# Mutating a nanobody against a fructose phosphotransferase

The target is protein-N(pi)-phosphohistidine--D-fructose phosphotransferase.

Target sequence: MNSSLPLNNLEYMMNIVGITACTAGIAHTYIAKEKLIQAALSLGHSIKVETQGSIGVDDKLSPEDIANADIVILATDIGIGGLERFKNKHVVEVPIATVVKSPKSLIQKIQEKMQK

Starting nanobody, numbered sequentially along the chain: QVQLVESGGGLVQPGGSLRLSCAASGFTFTKYIMNWYRQVPGQGLEWVTSITDTGSAAYADSVKGRFTVSRDNPKSTVSLQMNSLKPEDTGVYYCMALRQLNARDDHWGQGTQVTVSS

Predicted complex (target, then binder):
Amino acid sequence: MNSSLPLNNLEYMMNIVGITACTAGIAHTYIAKEKLIQAALSLGHSIKVETQGSIGVDDKLSPEDIANADIVILATDIGIGGLERFKNKHVVEVPIATVVKSPKSLIQKIQEKMQK
Amino acid sequence: QVQLVESGGGLVQPGGSLRLSCAASGFTFTKYIMNWYRQVPGQGLEWVTSITDTGSAAYADSVKGRFTVSRDNPKSTVSLQMNSLKPEDTGVYYCMALRQLNARDDHWGQGTQVTVSS
Repeated sequence: MNSSLPLNNLEYMMNIVGITACTAGIAHTYIAKEKLIQAALSLGHSIKVETQGSIGVDDKLSPEDIANADIVILATDIGIGGLERFKNKHVVEVPIATVVKSPKSLIQKIQEKMQK
Repeated sequence: QVQLVESGGGLVQPGGSLRLSCAASGFTFTKYIMNWYRQVPGQGLEWVTSITDTGSAAYADSVKGRFTVSRDNPKSTVSLQMNSLKPEDTGVYYCMALRQLNARDDHWGQGTQVTVSS
């Protein structure tokens, strides 16, 4: 059965920020970013994802982005810079492989926990 | 004043194609996730696709492989290329702008009719 999002159902939307970082290959970091974004969008959420890699930081999260975030997802297999930015935020740390394999399930579990 | 104006709808035979366009004004386009929704007769509003400010896109299972969303940030437009159209794609297609990381800031267009019929 199809369910449509009610026009006033935005109170269940999460603002998600994420970081992906991996030394296994630049493509692996961007694949994880893309999968996380696609999963979040399909579940009706707003999302922005920063990548950190050998060539630098891409799509860096602003202080405003972080302030607005309901949840921070760290999908990192290496140490990353700027973790102090998330000091007072709800942070979920997962291996990059979890995001690549099961991104929608991950976000659904977070959503269920946050809505309680 | 904020405006989203959809265009490109029409009558097309099954298997045909249409390209919808949505022109945006009155807000900072690059701060918004752009979305397409459709109202199918006798059904609720159905999410079709979303595209982020950087071009990452997601699609409903019913349209994957047939529909492609794109955006032109300098022109403040989002487009939906609809191929291999089926009668069940018939509906009113709405453009929606959702402010990235601010769930209270959304804007809706007035819709454009797509009819797939022989």

All structures and binding effects here are computed rather than measured, and they may be mistaken.

## 1. D106K

D106K in the binder is expected to raise affinity for the target. The original aspartate, in CDR3, only grazes target L10, whereas the lysine rests against target M13. Its longer hydrocarbon stem may suit the methionine better than a short acidic side chain does, although the charge reversal could also matter. Binder S56 loses touch with target I37. This mutant becomes the best design so far.

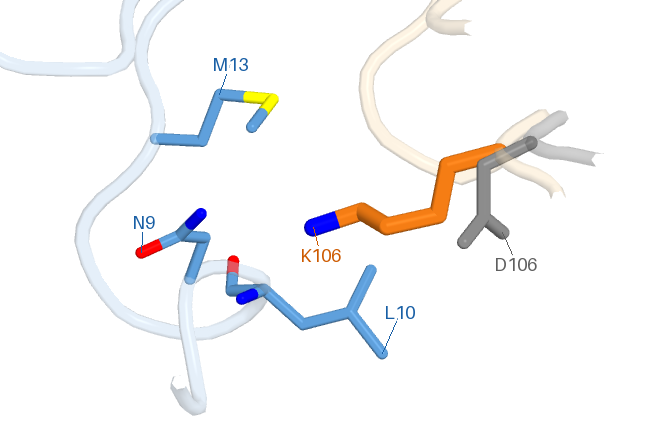
D106K near target N9, L10 and M13, with the old side chain in gray, the new one in orange and target residues in blue. Only one of the repeated predictions is pictured each time, with dashes for its possible hydrogen bonds; the text goes by what most predictions agree on, which may be fewer bonds.

## 2. T52L and K106P

Against the best design so far, T52L with K106P likely ties on binding. In CDR2, leucine keeps the threonine's contact with target L41 and also reaches I37 on the same helix. The proline trades target M13 for L10. Binder R104 gains a salt bridge to target D70, but binder Y37 leaves target L7 and binder A57 loses its backbone hydrogen bond to target Q38. Gains and losses may cancel, and neither mutation is kept.

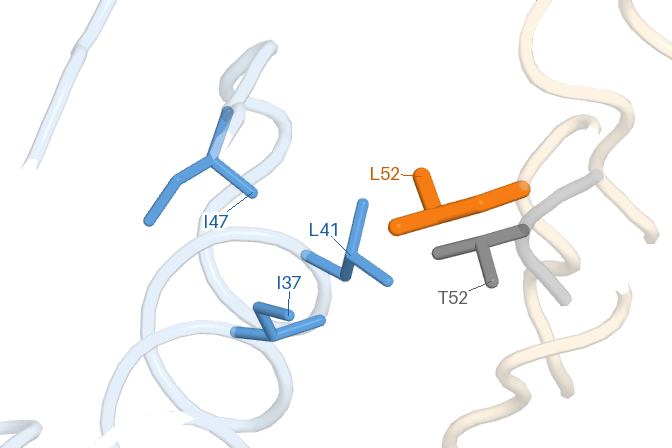
T52L beside target I37, L41 and I47.

## 3. L101W

Predicted affinity for the L101W mutant goes down. The CDR3 leucine lies among target N15, V17, S46, I47, K48 and D65, with backbone hydrogen bonds to S46 and N68. Tryptophan bonds through its backbone to N15 and S46 but no longer reaches V17. Farther away, binder Y37 and L45 leave target L7, and binder S56 loses its hydrogen bond to target E34. The large ring may be hard to accommodate beside these strands, and it is not adopted.

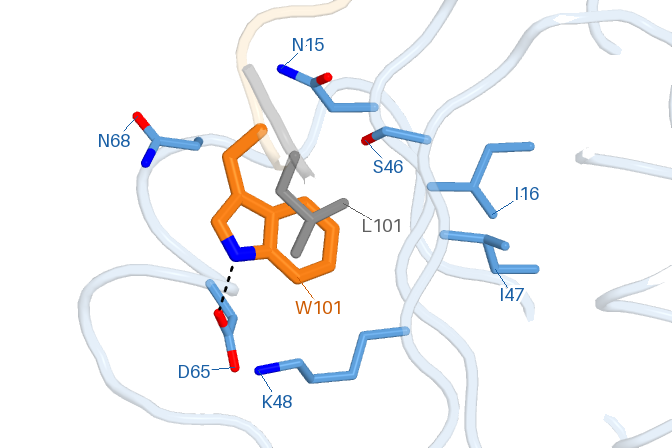
L101W among target N15, I16, S46, I47, K48, D65 and N68.

## 4. T52W

T52W in the binder is expected to lower affinity for the target sharply. Threonine sits against target L41, but the tryptophan mutant cannot be placed on the target with confidence. Since leucine was tolerated here alongside K106P, a plausible inference is that the rigid indole exceeds the available room. T52 stays.

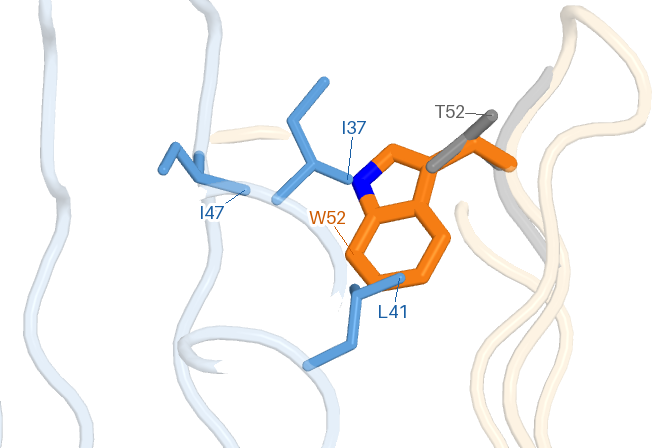
T52W, laid onto the earlier design's pose, near target I37, L41 and I47.

## 5. L98G

Against the best design so far, L98G likely loses on binding. The CDR3 leucine leans on target M13, while glycine makes no lasting contact. The binder shifts, separating its I33 from target S46 and its Y37 and L45 from target L7. The leucine probably both covers target surface and helps hold the loop in position, and it is retained.

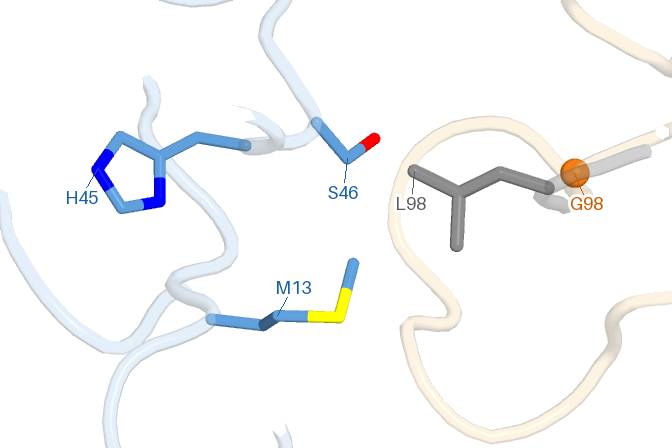
L98G near target M13, H45 and S46.

## 6. S50W

Predicted affinity for the S50W mutant falls steeply. The small CDR2 serine fits against target L41, and with tryptophan in its place no reliable binding arrangement emerges. Crowding against the helix is a possible cause, though such an uncertain model cannot establish it. The mutation is set aside.

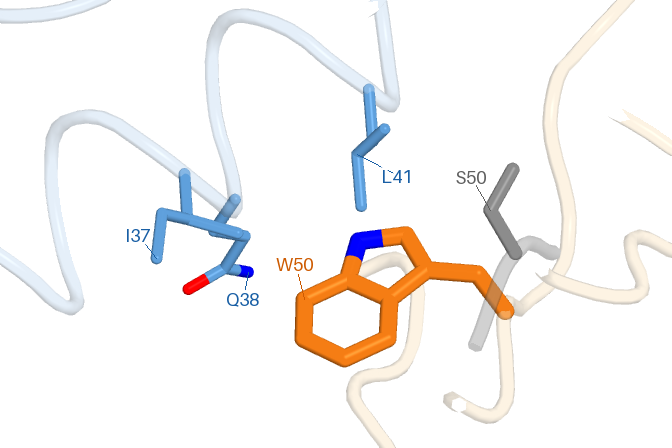
S50W beside target I37, Q38 and L41.

## 7. T52G and S56R

Together, T52G and S56R in the binder are expected to lower affinity greatly. Beforehand, T52 touches target L41 and S56 hydrogen-bonds to target E34; afterwards, the binder has no dependable placement. Arginine could in principle pair with the glutamate, but nothing here supports that. Lost packing at position 52 or added bulk at 56 could be responsible, and both mutations are dropped.

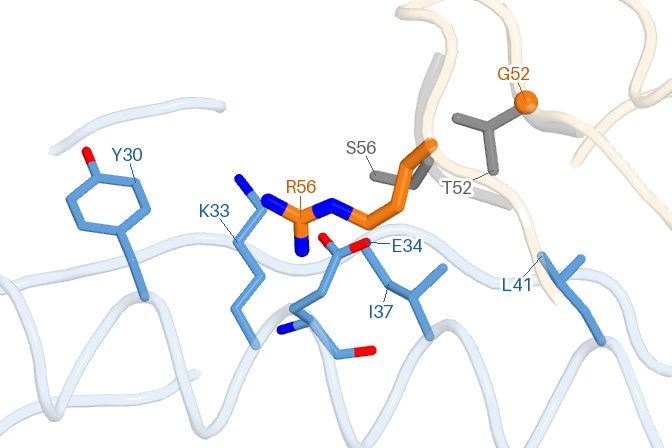
S56R and T52G, laid onto the earlier design's pose, near target Y30, K33, E34, I37 and L41.

## 8. Q100I and L101G

Against the best design so far, Q100I with L101G likely ties on binding. The CDR3 glutamine hydrogen-bonds to the backbone of target I47, which an isoleucine side chain cannot do; the replacement merely brushes target S46. G101 gives up the leucine's side-chain contacts yet makes backbone hydrogen bonds to target N15 and S46. The binder shifts, and its I33 leaves target S46. The pair is not carried forward.

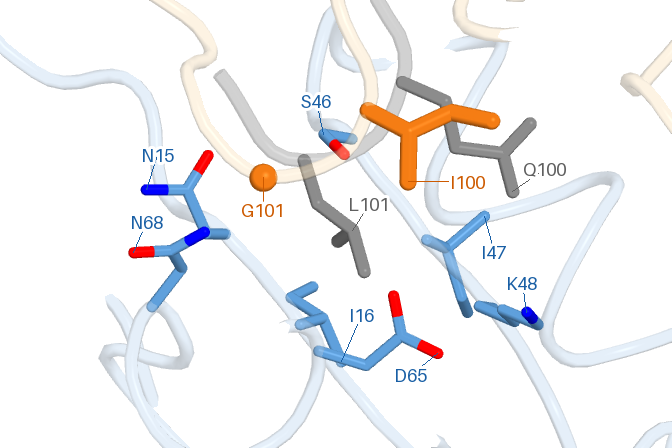
L101G and Q100I among target N15, I16, S46, I47, K48, D65 and N68.

## 9. L101G

Predicted affinity for the L101G mutant goes up. Glycine again sheds the leucine's packing and bonds through its backbone to target N15 and S46. The binder resettles: its Y59 and K64 hydrogen-bond to target Q38 and its R104 to the backbone of target M13, while the S56 and A57 bonds to the target helix disappear.

With tryptophan poorer and glycine better than leucine, the backbone seems to matter most here, and removing the side chain may let it settle against the target strands. Comparison with mutant 8 also suggests that Q100I cancelled this benefit. L101G joins D106K in the best design so far.

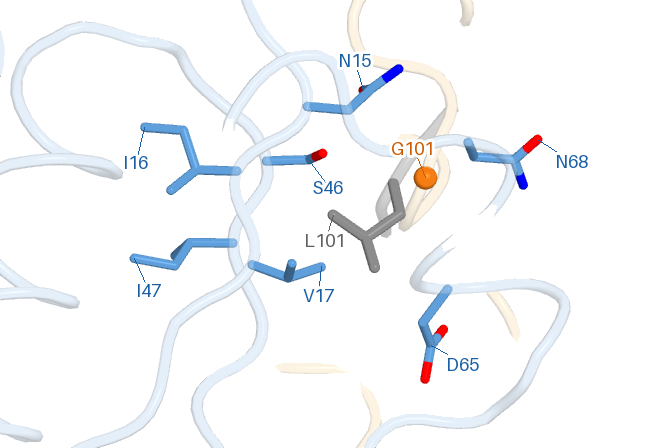
L101G among target N15, I16, V17, S46, I47, D65 and N68.

## 10. S56L and N102R

S56L and N102R in the binder are together expected to raise affinity for the target. S56 by now has no stable partner, whereas leucine meets target I37 in a natural nonpolar pairing. In CDR3, arginine preserves the asparagine's backbone hydrogen bond to target N15. Neighboring binder Q100 gains hydrogen bonds to the backbone of target I16 and I47 and a contact with S46, while binder K106 leaves target M13. Neither mutation can be credited separately, and both enter the best design so far.

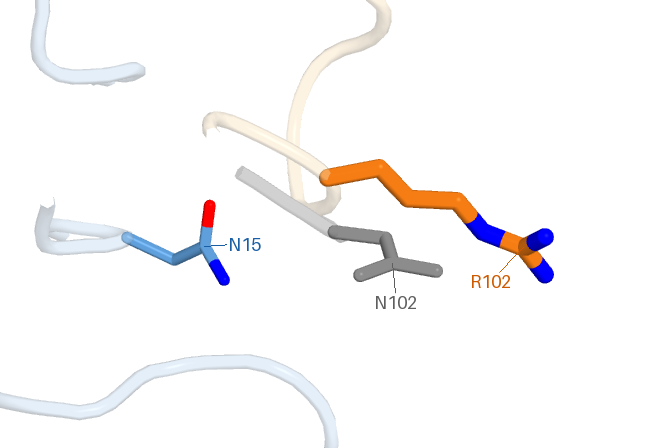
N102R beside target N15.

## 11. G101L

Against the best design so far, G101L likely loses on binding by a wide margin. The restored leucine keeps the backbone bonds to target N15 and S46 and adds contacts with N15, V17, I47, K48 and D65. However, the binder moves, and its Q100 loses the bond to target I16 and its packing against S46 and I47. The leucine apparently makes its contacts at its neighbor's expense, so glycine stays.

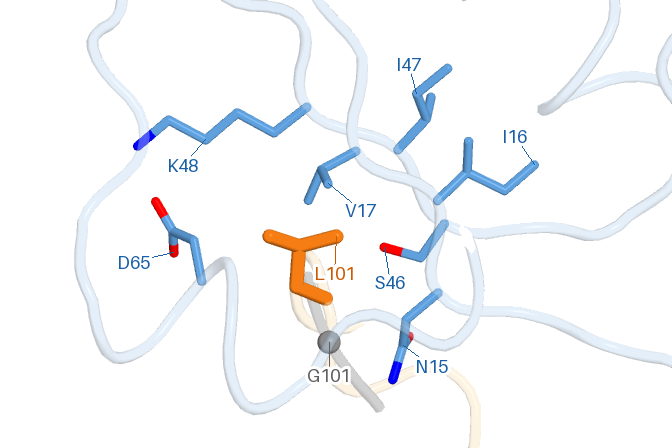
G101L among target N15, I16, V17, S46, I47, K48 and D65.

## 12. L98V and R104K

Predicted affinity for the L98V and R104K mutant drops sharply. L98 now rests on target S46, while R104, also in CDR3, lies along target L10 and hydrogen-bonds to its backbone. Neither shorter replacement holds a consistent contact. The binder shifts and its Q100 again loses its bond to target I16, and a new salt bridge from binder R102 to target E64 evidently does not compensate. The loss cannot be assigned to either mutation from this pair, and both are discarded.

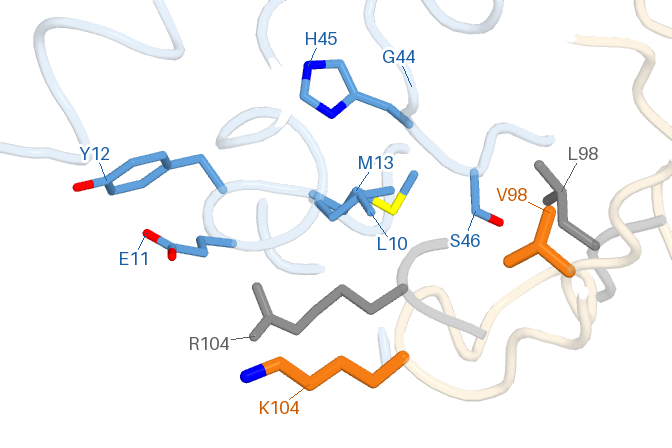
R104K and L98V near target L10, E11, Y12, M13, G44, H45 and S46.

## 13. G101L and R104K

G101L with R104K in the binder is expected to lower affinity for the target. Leucine adds its packing around target V17 and I47, and lysine forfeits the arginine's hold on target L10. In the shifted complex, binder Q100 loses target I16 and S46, and binder Y59 loses target Q38. The predicted decline is milder than for G101L alone, so R104K is not uniformly harmful; the contacts do not clearly explain why. The pair is not kept.

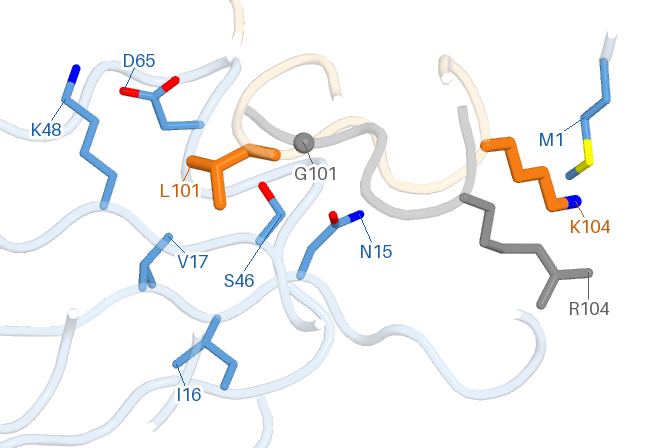
G101L and R104K near target M1, N15, I16, V17, S46, K48 and D65.

## 14. L98V

Against the best design so far, L98V likely loses on binding. Valine fails to maintain the leucine's contact with target S46, and binder A103 parts from target H45, although new contacts appear elsewhere. Together with L98G, this suggests that the position needs the reach of leucine, which stays. The predicted loss is smaller than in mutant 12, implying that R104K added to it there.

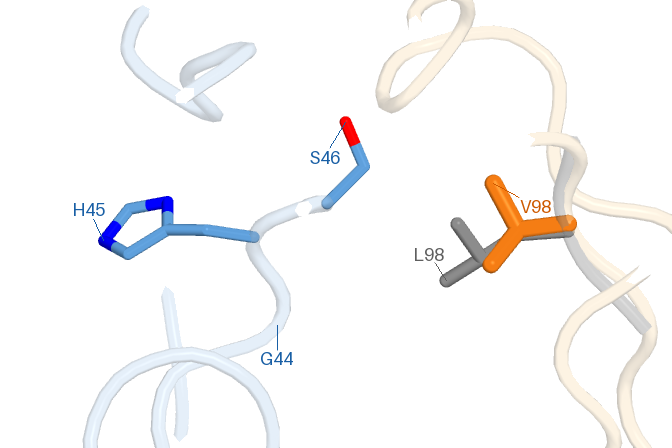
L98V near target G44, H45 and S46.

## 15. L98V and G101L

Predicted affinity for the L98V and G101L mutant goes down. Valine again loses target S46, while L101 adds side-chain contacts along the target strands. The binder shifts, its Q100 releasing target I16 and S46 and its Y59 releasing target Q38. The pair fares less badly than G101L alone, perhaps because binder L56 gains contacts with target E34 and Q38. The penalties do not simply add, and neither mutation is adopted.

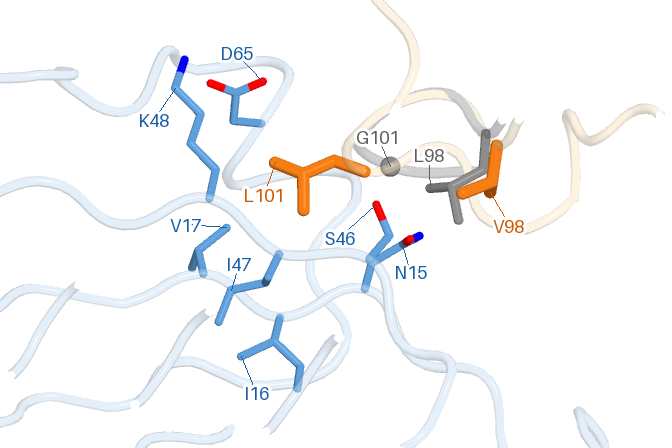
G101L and L98V near target N15, I16, V17, S46, I47, K48 and D65.

## 16. S50W

S50W in the binder, now on a background that includes L56, G101 and R102, is expected to lower affinity greatly. This time the tryptophan can be placed: it keeps the serine's contact with target L41, reaches Q38 and hydrogen-bonds to S42. Yet binder Y59 loses its bond to target Q38, and binder Q100 loses target I16 and S46. The ring's bulk probably disturbs the fit beyond its own site, and serine is retained.

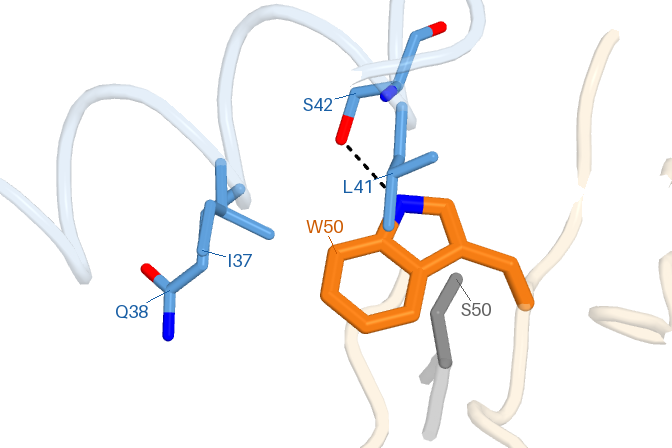
S50W beside target I37, Q38, L41 and S42.

## What the target asks of a binder

The best design overall is mutant 10, which carries S56L, L101G, N102R and D106K. Its modelled interface is confident, and its predicted binding is far better than that of the starting nanobody.

Final sequence: QVQLVESGGGLVQPGGSLRLSCAASGFTFTKYIMNWYRQVPGQGLEWVTSITDTGLAAYADSVKGRFTVSRDNPKSTVSLQMNSLKPEDTGVYYCMALRQGRARDKHWGQGTQVTVSS

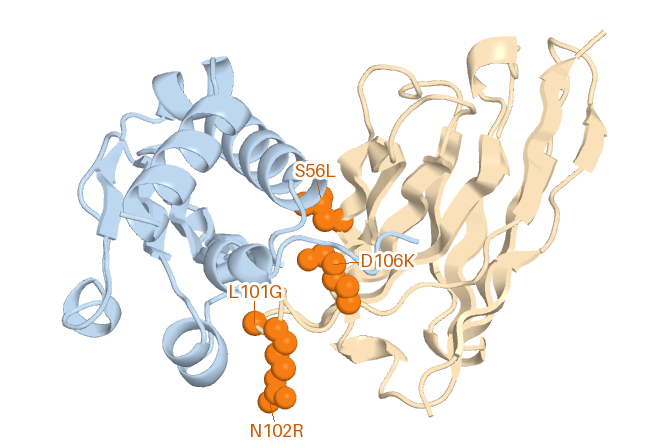
The whole final complex, with the target in pale blue, the binder in pale orange and side chains that differ from the start as orange spheres.

Along the target strands at N15–I16 and S46–K48, the predictions favor a CDR3 that binds largely through hydrogen bonds. Binder position 100 suits glutamine, which bonds to the backbone of target I16 and I47. Position 101 is best as glycine, its backbone joining those of binder R102 and A103 in bonding to target N15. Position 98 prefers leucine, long enough to reach target S46. Binder R104 holds target L10 and binder K106 meets target G44, though the evidence for needing arginine at 104 is mixed.

On the target helix bearing I37, Q38, L41 and S42, the predictions favor small to medium side chains in CDR2. Binder S50 and the CDR1 residue I33 cover target L41, framework W47 meets target S42, and binder A58 and Y59 engage target Q38. Leucine at 56 suits target I37, although its benefit is seen only together with N102R.

The predictions argue against tryptophan at binder positions 50, 52 and 101, shorter side chains at 98, isoleucine at 100, and the combination of T52G with S56R. Above all, they disfavor bulk that gains local contacts while loosening the hold of binder Q100 on the target strands.